Picture Trp52 of the target: a broad aromatic ring at the end of a strand, set beside a second strand whose edge is open to a partner. Greasy Leu17, Val19 and Ile24 lie on that open strand, Ile65 and Ala68 on a neighboring helix, and Tyr55 and acidic Glu58 in a loop. A binder here can pair backbone to backbone and also bury side chains.

The target is an acetyltransferase protein from Rhizobium. Every structure and every binding outcome described here comes from computation; none has been measured at the bench.

Target sequence: MSFLRSGREERRLASFLAVVDDEIAGSVSCQLHQSPFPEVIRPEQRLHGYIWSVYVAEAFRRRDIALALTNRAVDYLKSIGCTTAVIHASDAGEPVYRSVGFELAKEMRLKFPAK

The binder is a 94-residue helical protein that opens with a short strand, strand 1. That strand pairs with the target's edge, while helix 4 lies across Trp52 and Tyr55.

Starting binder: GLRIPQLTSPKQIARALRPAFKKMEKRKLSPKKQKIFNRFYEMFYAWEYGDDDFDFDFAFEFAAAFGDGDDEDSDLLKLIFILLFIFRIHLRNQ

In silico complex, binder last:
Amino acid sequence: MSFLRSGREERRLASFLAVVDDEIAGSVSCQLHQSPFPEVIRPEQRLHGYIWSVYVAEAFRRRDIALALTNRAVDYLKSIGCTTAVIHASDAGEPVYRSVGFELAKEMRLKFPAK
Amino acid sequence: GLRIPQLTSPKQIARALRPAFKKMEKRKLSPKKQKIFNRFYEMFYAWEYGDDDFDFDFAFEFAAAFGDGDDEDSDLLKLIFILLFIFRIHLRNQ
Repeated sequence: MSFLRSGREERRLASFLAVVDDEIAGSVSCQLHQSPFPEVIRPEQRLHGYIWSVYVAEAFRRRDIALALTNRAVDYLKSIGCTTAVIHASDAGEPVYRSVGFELAKEMRLKFPAK
Repeated sequence: GLRIPQLTSPKQIARALRPAFKKMEKRKLSPKKQKIFNRFYEMFYAWEYGDDDFDFDFAFEFAAAFGDGDDEDSDLLKLIFILLFIFRIHLRNQ
């Protein structure tokens, strides 16, 4: 096969809906996370995936739905070759992500002033 | 039960968007969130009537602003934006 990684170059965005009786109960989206870090250039081709916008609708306030959405996204990222999943957790979501096996990491931001 | 299908087509995304808009219409929104919701509705409405010139730069701008809140209204607006964004990407890949 001569066409390697075309889907990865398109970030392999995938989105999933939690559906209960034709009602949207929640959603999750994930994609390849491009990184300039040295791990990306290693021979093992380490790939980071990014999970964003885990959402559970208020009418379906069940922790198991958030967990199921997160696991579905993790399974997808594994299926496309990711070795690490990254998420920006809200306070409300953090216990769910810890139960999946996520650990806190640091991110520091510097905003430039608009002129 | 609970099923977690992957979104794979614009029609599937449209079916997901209509109930989300209906839920949002029933809520009391701040003036700022109401303006954002109205803009999202305009984008979706334009798509249903054959106008597929989605403003990708506008969609990206709103994704960058998603750190503003974690209340229920912000979560619903995030869902709607995500579905519009996914729709835009899937249209481009046709």

Each trial alters the current lead, the best design so far.

## Trial 1: positions 5, 37 and 59

The swaps are lysine in place of Pro5, leucine in place of Phe37 and valine in place of Ala59. Pro5, on strand 1, shares a backbone hydrogen bond with the target's Leu17 and rests against Val19. Phe37 and Ala59 have no steady contact with the target.

In silico, the variant draws level with the starting design, which remains the current lead. Lys5 keeps the backbone bond but leans on Leu17 instead of Val19. Probably little changes because the backbone pairing survives and the other two positions sit away from the target.

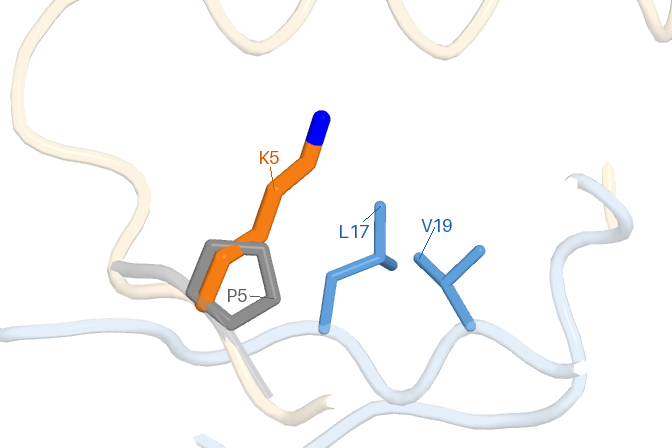
Lysine in place of the binder's Pro5, with the old side chain in gray, the new one in orange and the target's Leu17 and Val19 in blue. Each close-up shows one of several predicted models, with close polar atoms joined by dashes; the discussion ignores those that don't recur across predictions.

## Trial 2: positions 1 and 6

Valine goes in place of Gly1, and methionine in place of Gln6. Gly1, at the binder's tip, only grazes Val19, Val20 and Asp21 of the target. Gln6, on strand 1, lies against Phe16.

The prediction calls it even, so the lead stays put. Val1 gains a backbone hydrogen bond to Asp21, and Met6 reaches Ala14 as well as Phe16. A greasy side chain should suit Phe16, yet these extra contacts bring no predicted gain, and the contacts don't say why.

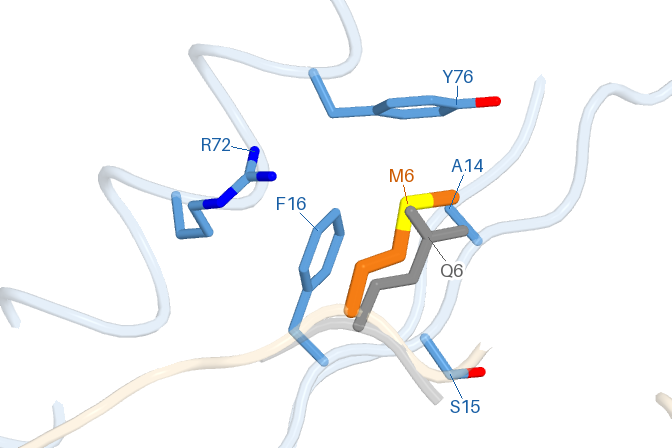
Methionine in place of the binder's Gln6, near the target's Phe16, Ala14 and Tyr76.

## Trial 3: positions 75, 82 and 86

Three swaps fall on helix 4: proline in place of Asp75, leucine in place of Ile82 and phenylalanine in place of Ile86. The old residues rest on the target's Tyr55, Ser53 and Ser15, in that order.

This variant underperforms the current lead in silico, and the lead is kept. The model can't place the altered helix reliably, so there are no new contacts to read. Proline commonly disrupts helices, which may contribute, but the three swaps can't be separated.

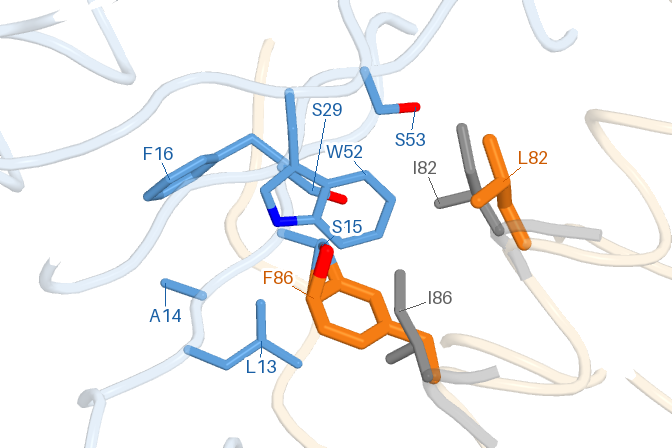
Phenylalanine in place of Ile86 and leucine in place of Ile82 on the binder, near the target's Ser15, Trp52 and Ser53.

## Trial 4: positions 2, 5 and 79

Phenylalanine replaces Leu2, threonine replaces Pro5 and phenylalanine replaces Leu79. Leu2 sits on the target's Ala18 and Ile65; Pro5 pairs with Leu17 and touches Val19; Leu79, on helix 4, covers Tyr55.

The trio comes out ahead in the prediction and becomes the current lead, with all three swaps carried forward. Phe2 now meets Asp64, Ile65 and Ala68, Thr5 keeps the backbone bond, and Phe79 adds Ile24 to Tyr55. Larger aromatic side chains plausibly cover more of this greasy surface, though no single swap can claim the gain.

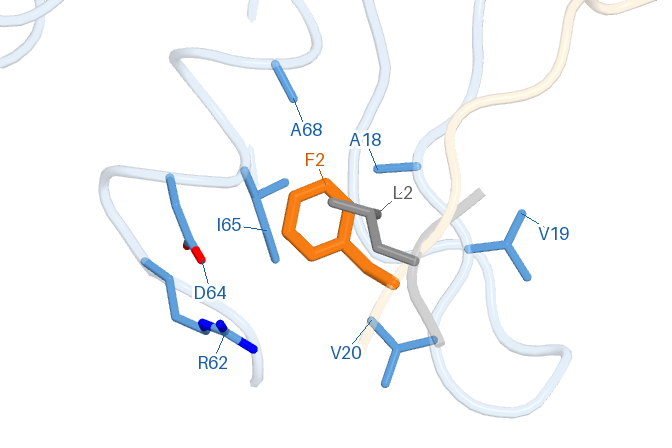
Phenylalanine in place of the binder's Leu2, beside the target's Asp64, Ile65 and Ala68.

## Trial 5: positions 6 and 89

Methionine returns in place of Gln6, now with leucine in place of Ile89. Gln6 still lies on the target's Phe16, while Ile89, on helix 4, touches Leu13 and Trp52.

The pair is predicted to strengthen binding, and both swaps join the current lead. Met6 spans Phe16 and Tyr76, and Leu89 holds on to Leu13 and Trp52. The binder also shifts: Ile4 reaches Phe16, Thr8 reaches Ala14, and the binder's Lys23 forms a salt bridge with the target's Glu23. Methionine's greasy, flexible chain probably suits the two aromatic rings, but the credit is shared.

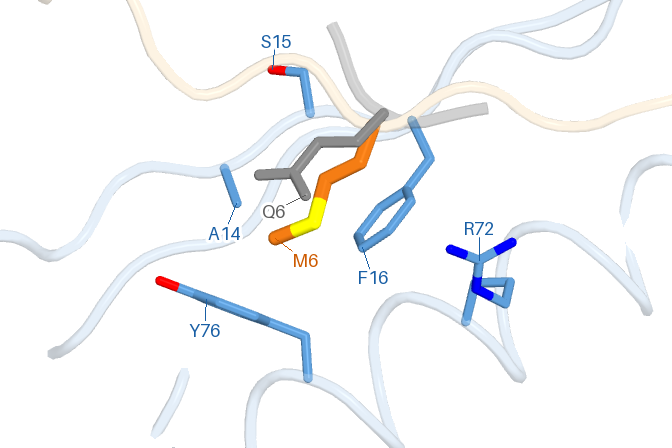
Methionine in place of the binder's Gln6, with the target's Phe16 and Tyr76 close by.

## Trial 6: positions 2 and 83

Histidine takes the place of Phe2, and isoleucine the place of Leu83. Phe2 covers the target's Ile65 and Ala68; Leu83, on helix 4, makes only faint contact with Leu17 and Ile24.

By a wide margin, this one comes out behind in the prediction, and the lead is unchanged. His2 keeps Ala68 but loses Ile65, while Ile83 settles on Ile24. Met6 also lets go of Tyr76. Histidine is more polar than phenylalanine, a likely handicap on a greasy patch, though the swap at 83 isn't ruled out.

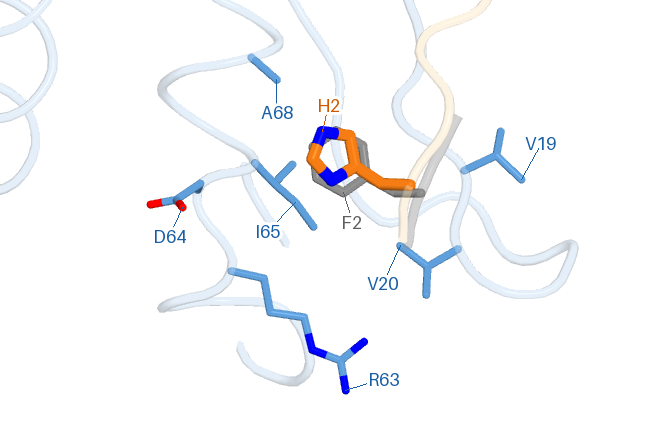
Histidine in place of the binder's Phe2, near the target's Ile65 and Ala68.

## Trial 7: positions 2, 79 and 90

Leucine goes back in place of both Phe2 and Phe79, and tyrosine goes in place of His90. Phe2 covers the target's Ile65 and Ala68, Phe79 spreads over a patch from Ile24 to Ser27 plus Tyr55 and Ala57, and His90 rests on Leu13.

The model expects weaker binding than the current lead's, so nothing carries forward. Leu79 keeps just Ile24 and Tyr55, Leu2 returns to Ala18 and Ile65, and Tyr90 only skims Leu13, Ala14 and Ser15. Smaller side chains at 2 and 79 probably cover less surface.

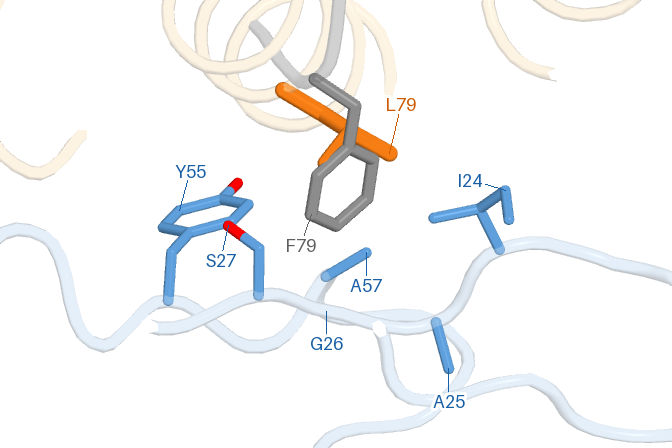
Leucine in place of the binder's Phe79, among the target's Ile24, Tyr55 and Ala57.

## Trial 8: positions 83, 86 and 89

On helix 4, aspartate replaces Leu83, valine replaces Ile86 and arginine replaces Leu89. Leu83 and Ile86 make faint contacts, the first with the target's Leu17 and Ile24, the second with Leu13, Ser15, Ser29 and Trp52. Leu89 sits firmly on Leu13 and Trp52.

In silico, the variant falls far short, and the lead holds. No dependable placement emerges, so new contacts can't be read. Two charged side chains on a greasy helix face are the likeliest trouble, but the trial doesn't divide the blame.

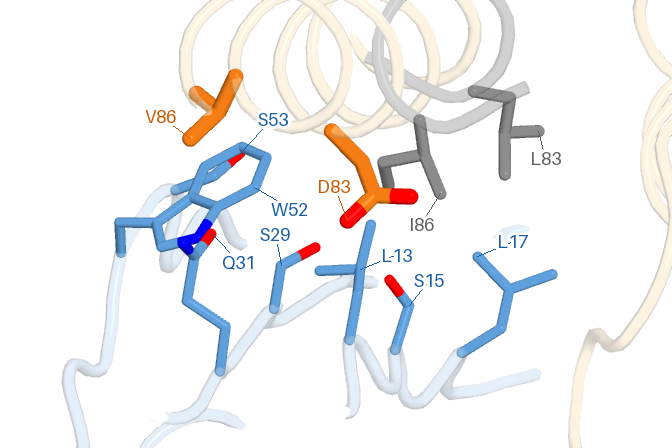
Valine in place of Ile86 and aspartate in place of Leu83, laid onto the earlier design's pose, near the target's Leu17 and Trp52.

## Trial 9: positions 89 and 90

Phenylalanine replaces Leu89 and leucine replaces His90. Leu89 bridges the target's Leu13 and Trp52, and its neighbor His90 touches Leu13.

Together they underperform the current lead in silico, and neither is kept. Phe89 turns up on Arg11 and Leu13 without Trp52, Leu90 finds no steady partner, and Leu7 loses its side-chain contact with Ser15. The bulkier ring may fit less well beside Trp52.

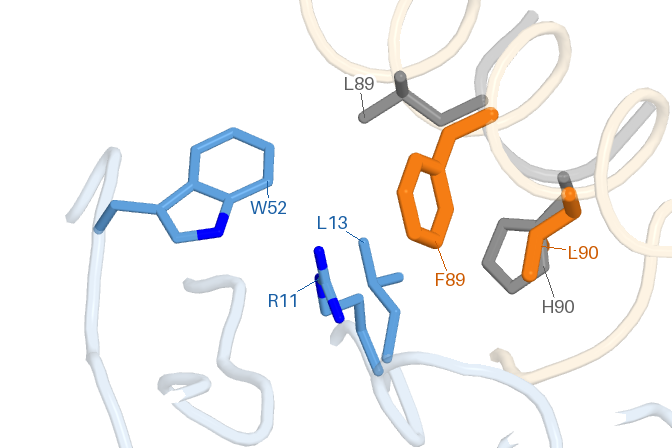
Phenylalanine in place of Leu89 and leucine in place of His90 on the binder, near the target's Arg11, Leu13 and Trp52.

## Trial 10: position 2

A single swap: lysine in place of Phe2, which covers the target's Ile65 and Ala68.

It is predicted to weaken binding severely, and the lead stays. Lys2 moves to Val20, the whole binder shifts, and strand 1 loses Ile4 on Phe16, Met6 on Tyr76 and Thr8 on Ala14. A charged side chain is likely a poor match for Ile65 and Ala68.

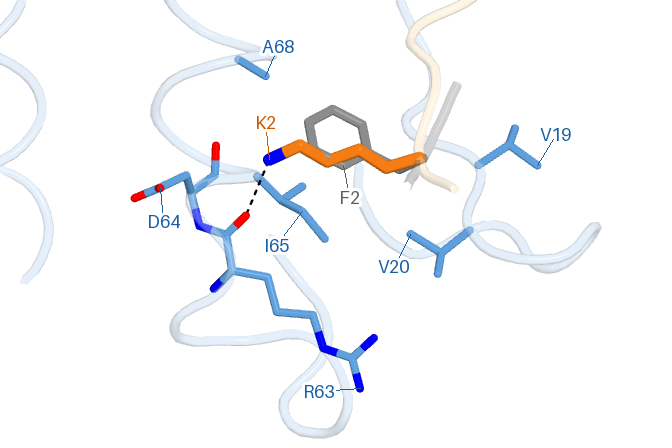
Lysine in place of the binder's Phe2, near the target's Val20, Ile65 and Ala68.

## Trial 11: position 3

Histidine stands in place of Arg3, which shares a backbone hydrogen bond with the target's Val19 and also rests its side chain there.

The variant comes out behind in the prediction, so Arg3 remains. His3 keeps both contacts with Val19. Elsewhere, Thr8 loses Ala14, Phe79 loses Ser27, and the binder's Asp75 ends up near Glu58, a like charge. Position 3's own contacts don't explain the drop.

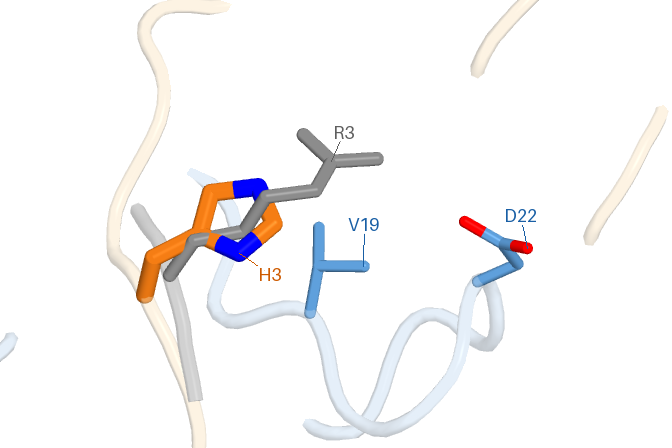
Histidine in place of the binder's Arg3, beside the target's Val19 and Asp22.

## Trial 12: positions 70 and 83

Alanine replaces Asp70, and valine replaces Leu83. Asp70 sits in a loop near the target's Glu58, negative facing negative; Leu83 has its faint contact with Leu17 and Ile24.

The model predicts a large loss, and the lead goes on unchanged. Ala70 touches nothing steadily, Val83 settles on Ile24, and strand 1 loses the same three side-chain contacts as with Lys2. Removing a like charge would ordinarily help, so the contacts leave this result unexplained.

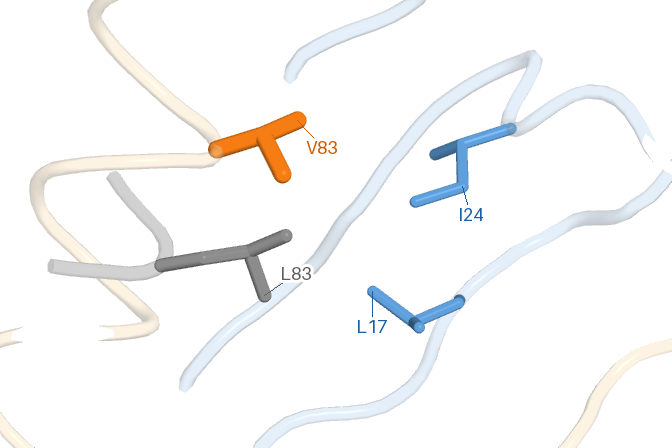
Valine in place of the binder's Leu83, near the target's Leu17 and Ile24.

## Trial 13: position 79

Methionine, alone, takes the place of Phe79, which spans the target's Ile24 to Ser27, Tyr55 and Ala57.

Against the current lead, it underperforms in silico, and Phe79 stays. Met79 keeps Ile24, Gly26 and Tyr55 but gives up Ala25, Ser27 and Ala57. Methionine is greasy but has no aromatic ring, which may be why it covers less.

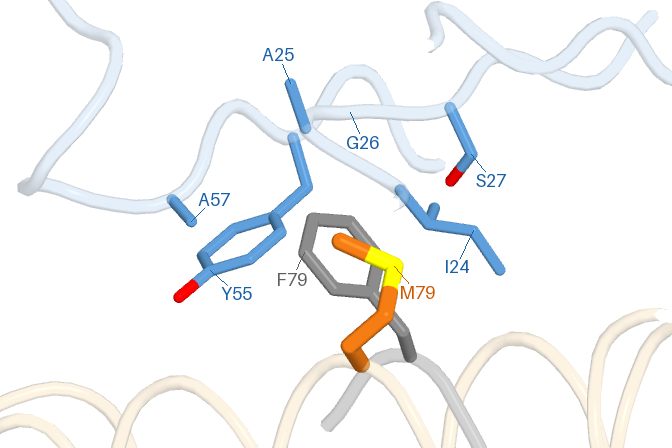
Methionine in place of the binder's Phe79, among the target's Ile24, Gly26 and Tyr55.

## Trial 14: positions 16 and 82

Leucine replaces Ala16, and methionine replaces Ile82. Ala16, on helix 1, brushes the target's Leu17; Ile82, on helix 4, brushes Ser27, Ser53 and Tyr55.

Predicted binding drops sharply, and both swaps are set aside. Leu16 gains Val19 and Ile24, but Met82 keeps only a light touch on Ser53, and Ile4, Met6 and Thr8 lose their partners on the target. Perhaps the larger side chain at 16 crowds the strand, though the swap at 82 may share the blame.

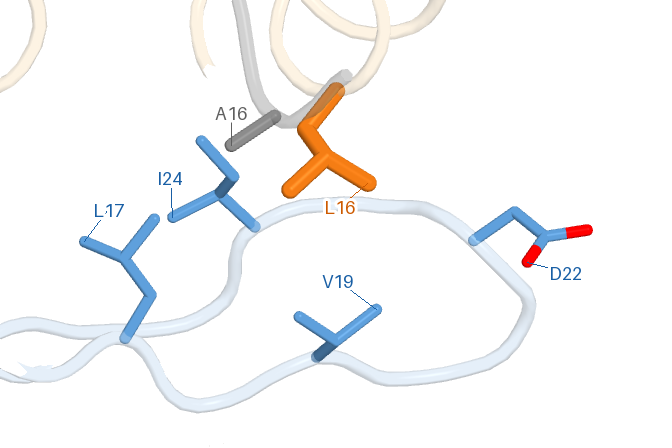
Leucine in place of the binder's Ala16, with the old binder laid onto the new pose, near the target's Leu17, Val19 and Ile24.

## Trial 15: positions 3 and 89

Tryptophan goes in place of Arg3, and isoleucine returns in place of Leu89. Arg3 pairs with and rests on the target's Val19; Leu89 holds Leu13 and Trp52.

The result is far behind the current lead in the prediction, and the lead survives intact. Trp3 keeps the backbone bond but not the side-chain contact, Ile89 keeps Trp52 but not Leu13, and the binder shifts. Tryptophan's bulk may be hard to fit beside Val19, but the two swaps are not separated.

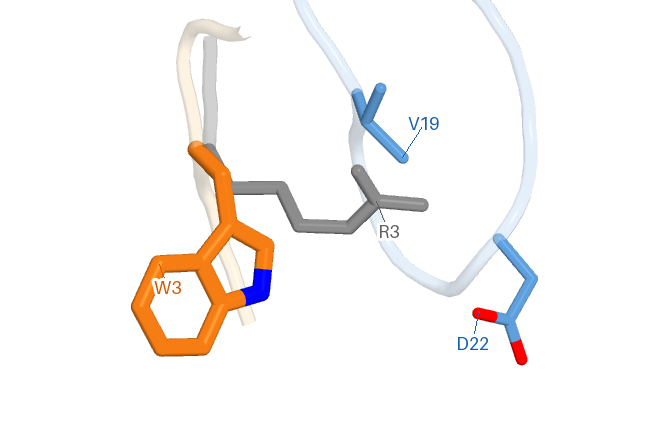
Tryptophan in place of the binder's Arg3, near the target's Val19 and Asp22.

## Trial 16: position 86

Valine replaces Ile86, this time alone. Ile86 makes only light contact with the target's Leu13, Ser15, Ser29 and Trp52.

This swap outperforms the current lead in silico and is carried forward. Val86 now rests firmly on Trp52. Being smaller, valine may let the helix settle more closely against the ring.

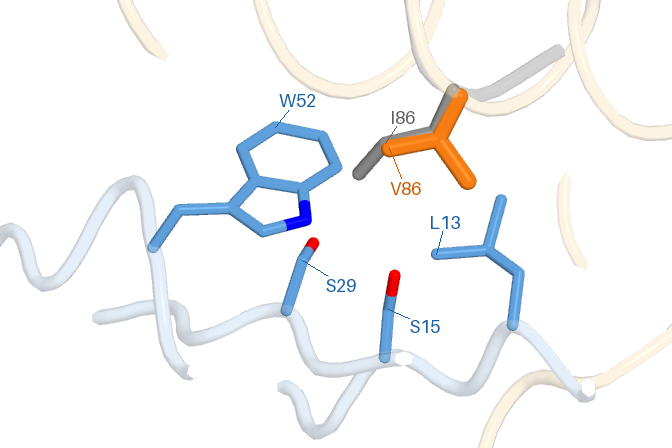
Valine in place of the binder's Ile86, facing the target's Trp52.

## Trial 17: positions 16, 23 and 79

Phenylalanine replaces Ala16, histidine replaces Lys23 and serine replaces Phe79. Ala16 brushes the target's Leu17, the side chain of Lys23 hydrogen-bonds to the backbone of Asp22, and Phe79 covers Ile24 to Ser27, Tyr55 and Ala57.

Binding is predicted to weaken greatly, so the lead stands. Phe16 lands on Ile24, His23 loses its hydrogen bond, and Ser79 reaches only Tyr55 as the binder shifts. Small, polar serine likely can't cover the patch phenylalanine did, but all three swaps may contribute.

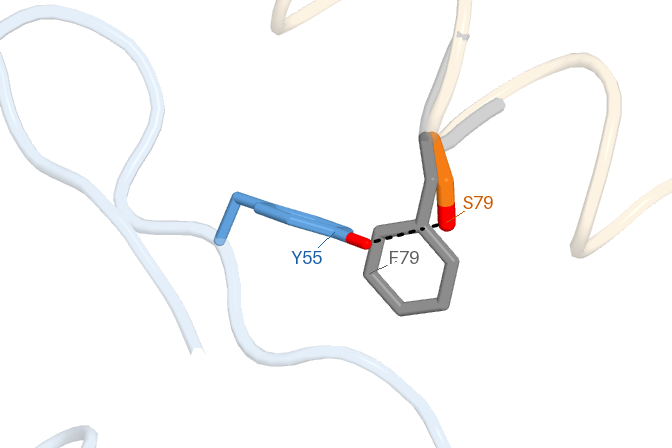
Serine in place of the binder's Phe79, with the old binder laid onto the new pose, beside the target's Tyr55.

## What this target wants

The overall best is the design from Trial 16, predicted to be far better than the start. It carries Phe2, Thr5, Met6, Phe79, Val86 and Leu89.

Final binder: GFRITMLTSPKQIARALRPAFKKMEKRKLSPKKQKIFNRFYEMFYAWEYGDDDFDFDFAFEFAAAFGDGDDEDSDLLKFIFILLFVFRLHLRNQ

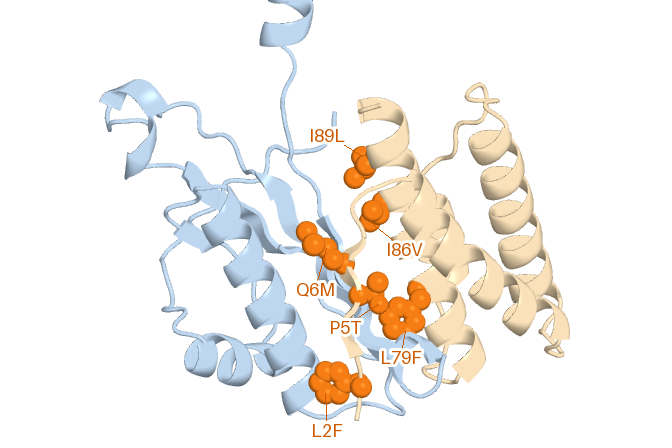
The whole final complex, with the target in pale blue, the binder in pale orange and the side chains that differ from the start as orange spheres.

The predictions favor a strand that pairs with the target's edge: positions 3, 5 and 7 bond backbone to backbone with Val19, Leu17 and Ser15. Position 5 tolerates different side chains, while Arg3 is best left alone, for reasons the contacts don't show.

Position 2 wants a large, greasy side chain over Ile65 and Ala68. Lysine alone is heavily penalized there, and histidine fares badly in company. Methionine at 6 suits Phe16 and Tyr76, but its benefit is less certain: it appears in one level result and one shared gain.

On helix 4, position 79 wants phenylalanine across Ile24 and Tyr55; methionine alone is predicted to be weaker, and leucine and serine both sit in losing combinations. Against Trp52, valine at 86 has the clearest support, since it wins alone. Leucine at 89 works beside it, while phenylalanine, isoleucine and arginine there all appear in losing sets.

What to avoid, with more doubt because the swaps came together: bulk at position 16, charge on the greasy face of helix 4, and proline at 75, where the lead's aspartate hydrogen-bonds to Tyr55. New contacts alone are also a poor guide, since several losing variants gain some while strand 1 loses its own.